# Designing a minibinder for a DUF4102 domain-containing protein

The target is a DUF4102 domain-containing protein from Pseudomonadota.

Target sequence: MPLKDVEIKAAKPGAKPLRMFDGGGMYLEVMPDEAKYWRLKYRYAGKEKRLAFGVYPEVSLKAARELRDKARELLRQGVDPGEHRKTVKTA

Starting binder: GEAEERRWFEEARRPFRRALRRYLRSPPSSAAAEADLESVARRLAARGGEFGAFFYLYFSEVVEKRQ

Predicted starting complex, target first:
Amino acid sequence: MPLKDVEIKAAKPGAKPLRMFDGGGMYLEVMPDEAKYWRLKYRYAGKEKRLAFGVYPEVSLKAARELRDKARELLRQGVDPGEHRKTVKTA
Amino acid sequence: GEAEERRWFEEARRPFRRALRRYLRSPPSSAAAEADLESVARRLAARGGEFGAFFYLYFSEVVEKRQ
Repeated sequence: MPLKDVEIKAAKPGAKPLRMFDGGGMYLEVMPDEAKYWRLKYRYAGKEKRLAFGVYPEVSLKAARELRDKARELLRQGVDPGEHRKTVKTA
Repeated sequence: GEAEERRWFEEARRPFRRALRRYLRSPPSSAAAEADLESVARRLAARGGEFGAFFYLYFSEVVEKRQ
């Protein structure tokens, strides 16, 4: 069920937002004004939460998937990706 | 609400994009350029909401990929 760029480009906005799911809790939300926002729906500490990964195509499908995978790894570690502000430097 | 969050995000992208452009034009090892981008990303992320976290997550991913 993963999205393809051809599907995203063919999406037609309606009177209500359209959600196009890529998996792992991530979807593209196509707004009536044609803006396309990447969203991640996830659970943390027993609550359902949502965060955004920016705007298609500025954030590509590939980049959105990378951000999703990063957020899901944080979740595996017990960290809320919506609250993650850790600065880690590697030499 | 949600409409306010989207409007804020569209405005917030401008200073972030400017700092990102400066960082990408700098050497990957430039601590000063990275610190400037991080400062902007943290300030925008501190605003909170669904869109705020994007800035720090994206900053972190971009830096990680450049290293």

All structures and binding effects here are computed, not measured.

## Helix 3 and its neighbours

Q: Binder E61 rests against target E66 and L67. Does E61→P help or harm?

A: It harms predicted binding greatly, and no reliable pose emerges. Proline probably disrupts the binder's helix 3.

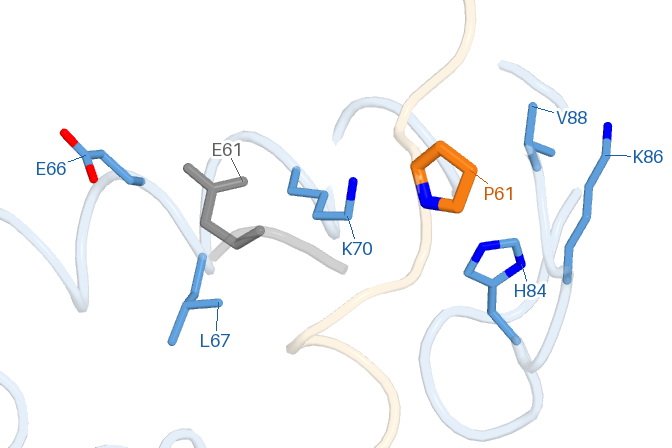
E61→P laid onto the starting pose, with the old side chain gray, the new one orange, and target residues including E66 and L67 blue. Each close-up shows one of several predicted models, with close polar atoms joined by dashes; some don't hold up in repeat predictions, and the text doesn't count them.

Q: Binder R13 forms a salt bridge with target E58, and binder F51 touches target Y37, R39 and A52. Is R13→A with F51→Y stronger, weaker or unchanged?

A: Much weaker, by prediction, with no dependable pose. A lost charge pair or a poorly accommodated hydroxyl could be responsible.

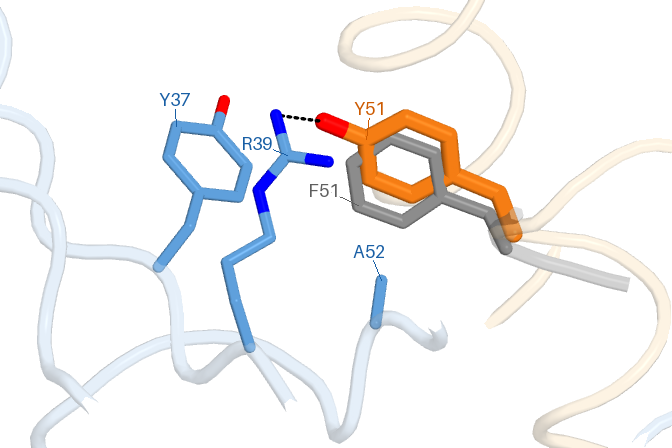
F51→Y beside target Y37, R39 and A52.

Q: Binder R42, in helix 2, hydrogen-bonds to the backbone of target R85. Would you keep R42→Q or drop it?

A: Keep it; predicted binding improves, making this variant the parent, the design that new replacements build on. Q42 only grazes target K86, so the gain may come from removing positive charge near a positive loop.

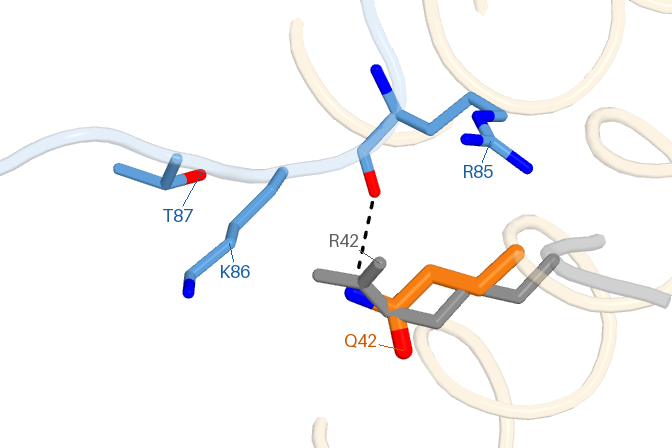
R42→Q beside target R85, K86 and T87.

Q: In this parent, F51 lies against target Y37 and A52. What should F51→D do?

A: It is expected to diminish binding sharply, leaving no convincing complex. A small, charged aspartate probably cannot replace the ring's nonpolar packing.

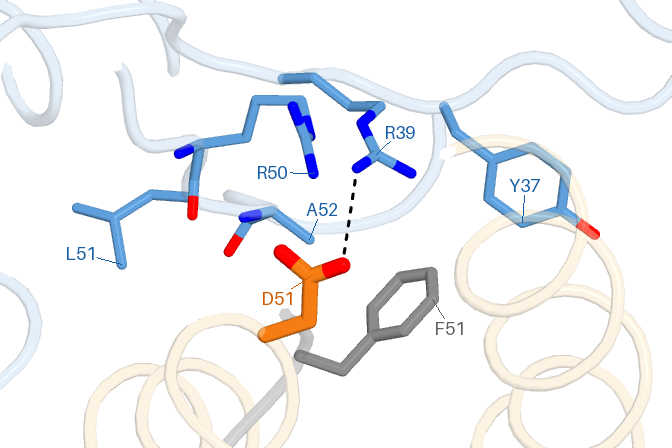
F51→D beside target Y37, R39 and A52.

Q: Binder E38 has no lasting target contact, while binder F54 touches target F53, G54, V59 and L67. Should E38→L with F54→L bind better or worse than the parent?

A: Far worse, in the prediction, with no reliable pose. Losing the ring is the likelier cause, though this variant cannot separate the two replacements.

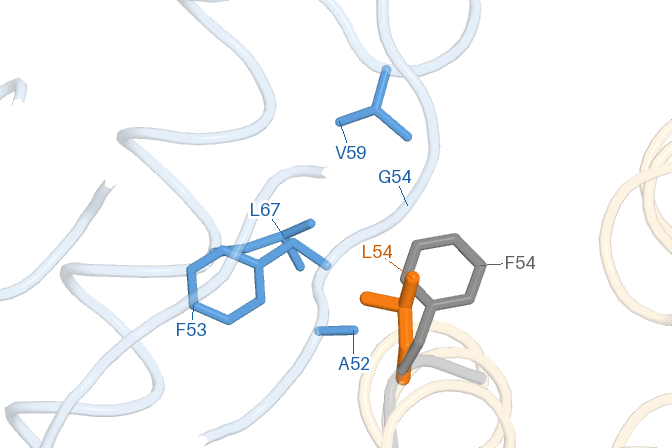
F54→L beside target F53, G54, V59 and L67.

## Helix 1 and helix 3 side by side

Q: Binder R13 pairs with target E58. Does R13→Q bind more tightly than the parent?

A: No; modelled binding is weaker. Q13 hardly reaches E58, suggesting that arginine's length and charge both serve this position.

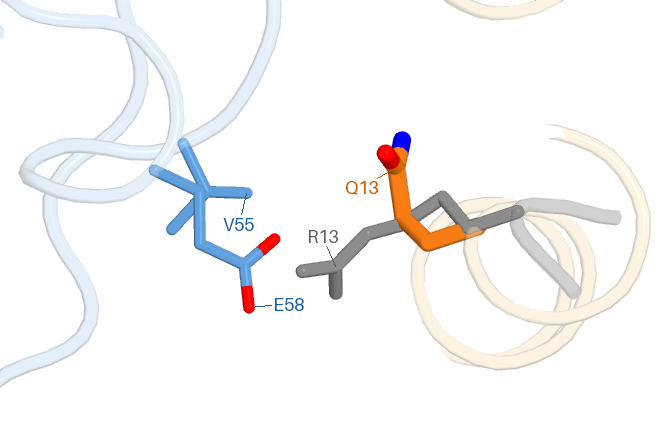
R13→Q beside target V55 and E58.

Q: Binder F54 sits among target F53, G54, V59 and L67. Does F54→I, on its own, help or harm?

A: It harms predicted binding severely, and the binder's placement becomes uncertain. Isoleucine is also hydrophobic, so the site probably needs the ring's size and flat shape.

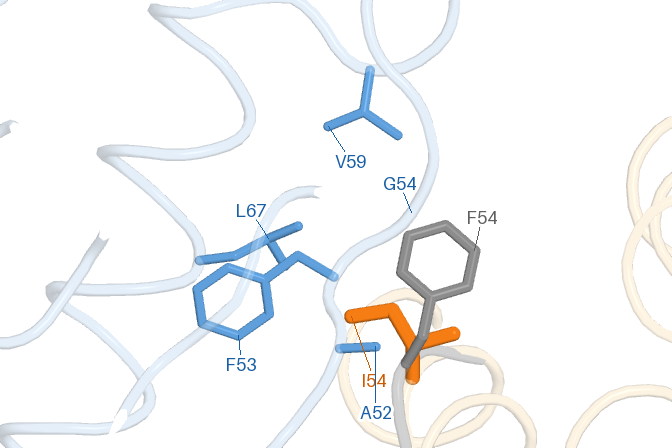
F54→I beside target F53, G54, V59 and L67.

Q: Binder R6 lies along target M31 and Y37, hydrogen-bonds to that tyrosine and pairs with target D33. Binder R13 pairs with target E58. Is R6→N with R13→E stronger, weaker or unchanged?

A: Much weaker, as computed, with no trustworthy pose. Asparagine lacks arginine's reach, and glutamate may repel E58; either could contribute.

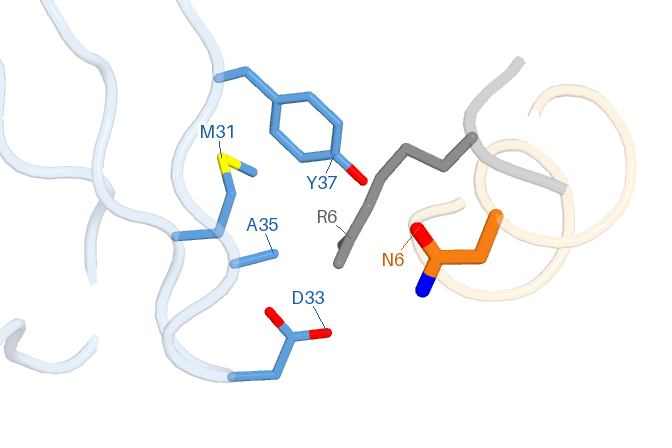
R6→N laid onto the parent's pose, beside target M31, D33 and Y37.

Q: Binder S60 hydrogen-bonds to target K70. Would you keep S60→Q?

A: Either way; predicted binding hardly shifts, so the parent stays. Q60 leans on K70 and hydrogen-bonds to target H84, while binder K65 nears the similarly charged target K62. These changes may cancel out.

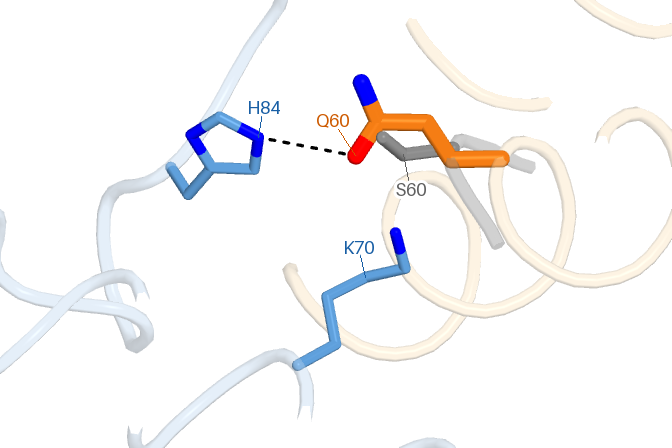
S60→Q beside target K70 and H84.

Q: Binder R17 forms a salt bridge with target E58. What is the expected effect of R17→N?

A: Essentially none is expected, and R17 stays. N17 hydrogen-bonds to E58, and binder E61 gains contact with target K70. A neutral partner may suffice here because binder R13 still supplies a charge.

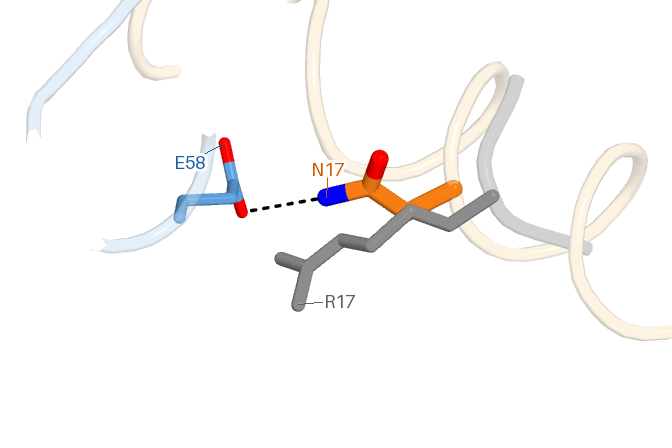
R17→N beside target E58.

Q: Binder R6 engages target M31, D33 and Y37. Should R6→D bind better or worse than the parent?

A: Far worse, the prediction says. D6 retains only packing against Y37. The salt bridge from binder E2 to target R39 also disappears, as does the hydrogen bond from binder S60 to target K70. A short acid probably suits the neighbourhood of target D33 poorly.

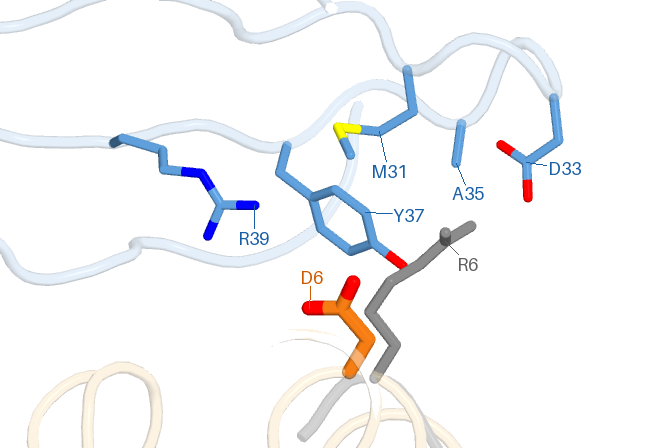
R6→D beside target M31, D33 and Y37.

## Facing the target's helix, loop and strands

Q: Binder E64 forms a salt bridge with target K70. Does E64→S bind more tightly?

A: No, modelled binding is essentially unchanged, and E64 stays. Serine makes no persistent contact, which suggests that the bridge contributes little.

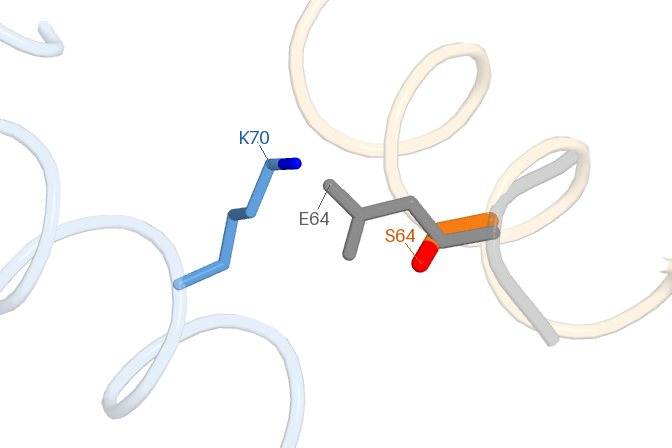
E64→S beside target K70.

Q: Binder Y56 rests on the target loop at H84, R85 and K86. Does Y56→R help or harm?

A: It harms predicted binding greatly, and no clear pose results. Arginine removes the ring and brings positive charge to a positive loop, probably a poor exchange on both counts.

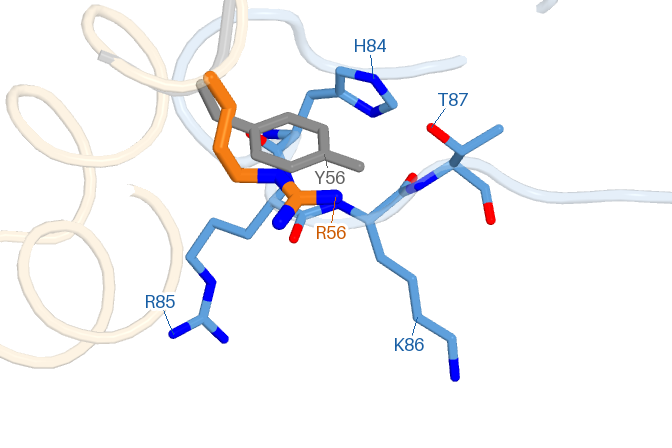
Y56→R laid onto the parent's pose, beside target H84, R85 and K86.

Q: Binder Q42 grazes target K86, and binder L57 touches target L51. Is Q42→N with L57→F stronger, weaker or unchanged?

A: About unchanged, by prediction, so neither is carried forward. N42 brushes target R85, while F57 reaches target L51, F53, L67, K70, A71, L74 and P81. Binder F54 gains target A52 but loses V59 and L67, and binder R6 loses its hydrogen bond to target Y37. Those losses may offset the broader packing.

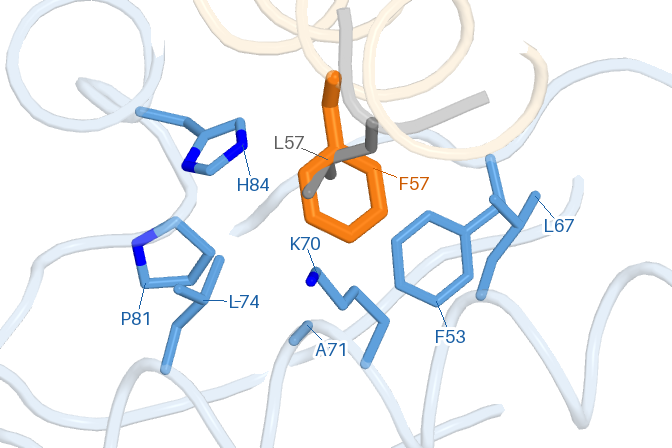
L57→F beside target F53, L67, K70, A71, L74 and P81.

Q: Binder E61 touches target L67 and lies near target E66, another acid. Would you keep E61→Y?

A: Keep it; predicted binding improves, and this variant becomes the parent. Y61 lies against target A63, E66 and L67 and hydrogen-bonds to E66. Contact with L67 also passes from binder F54 to binder L57. Tyrosine probably relieves charge repulsion while covering more of the target's helix.

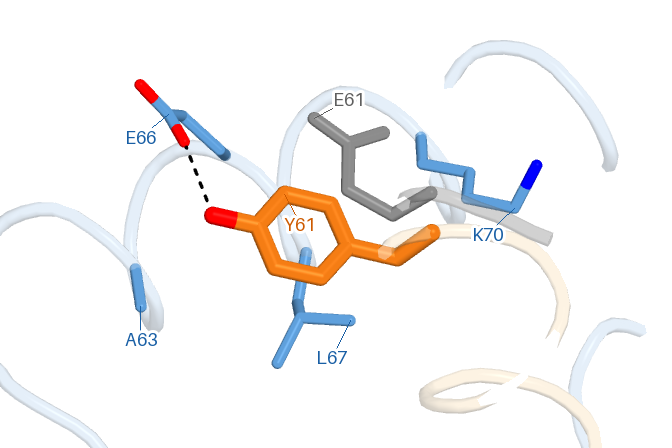
E61→Y beside target A63, E66, L67 and K70.

Q: Binder E64 still pairs with target K70. What should E64→W do?

A: It is expected to have little effect, so the parent stays. W64 leans on K70, while binder L57 loses its packing there and binder S60 its hydrogen bond. Binder F54 gains target A52. The large ring seems merely to trade contacts.

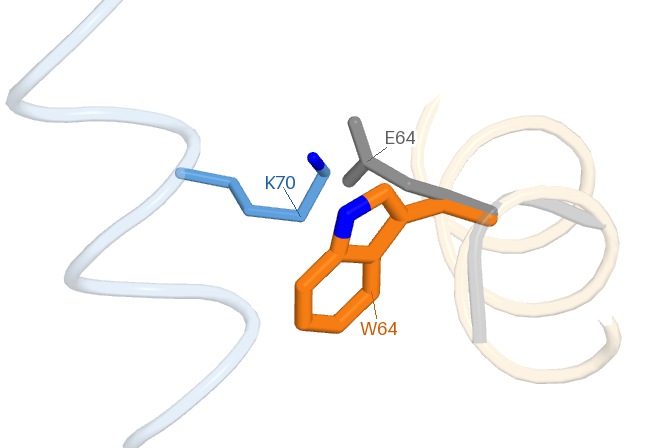
E64→W beside target K70.

Q: Binder E50 forms salt bridges with target R39 and R50, touches target L51 and shares a backbone hydrogen bond with target A52. Binder L57 now touches target F53, L67 and K70. Should E50→D with L57→F bind better or worse than the parent?

A: It is predicted to bind better, and both replacements are kept. D50 preserves the glutamate's contacts, while F57 adds target L51, A71 and P81. Binder F54 exchanges target V59 for A52. Fuller packing may help, but L57→F brings no net gain alongside Q42→N in the earlier parent. The shorter acid or the presence of binder Y61 may therefore matter, and neither replacement earns the credit alone.

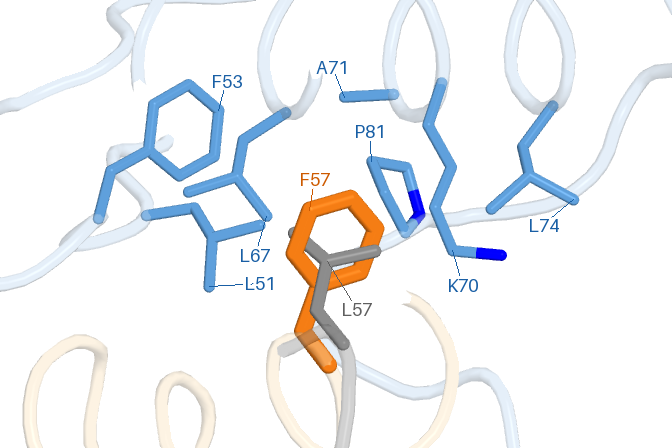
L57→F beside target L51, F53, L67, K70, A71 and P81.

## The whole interface

The best design combines R42→Q, E50→D, L57→F and E61→Y, and is predicted to bind far better than the start.

Final binder: GEAEERRWFEEARRPFRRALRRYLRSPPSSAAAEADLESVAQRLAARGGDFGAFFYFYFSYVVEKRQ

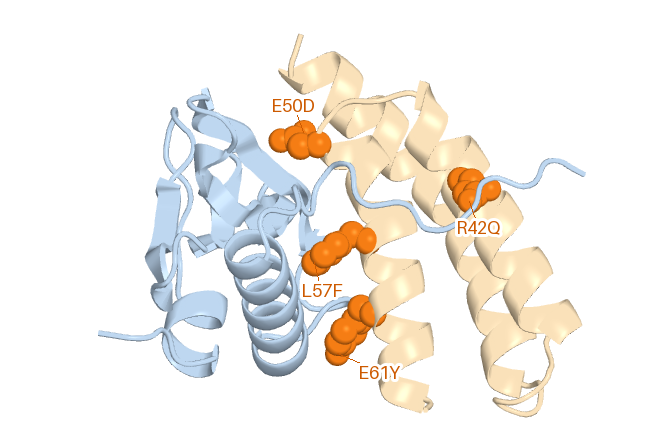
The final complex, with the target pale blue, the binder pale orange and side chains that differ from the start as orange spheres.

The predictions favor an aromatic face on binder helix 3: F51 and F54 against the target's strands, Y56 against its positive loop, and Y61 against its helix. They also favor binder D50 and F57 taken together, the acid meeting target R39 and R50 and the ring lying between strand and helix.

On binder helix 1, they favor arginine at 6 and 13, reaching target Y37 and E58 respectively. At binder position 42, neutral glutamine is preferred to arginine. Positions 17, 60 and 64 tolerate the replacements tried, without predicted gain.

The changes to avoid in the binder, according to the predictions, are proline at 61, aspartate at 6 or 51, isoleucine at 54, loss of arginine at 13, and positive charge facing target R85 and K86.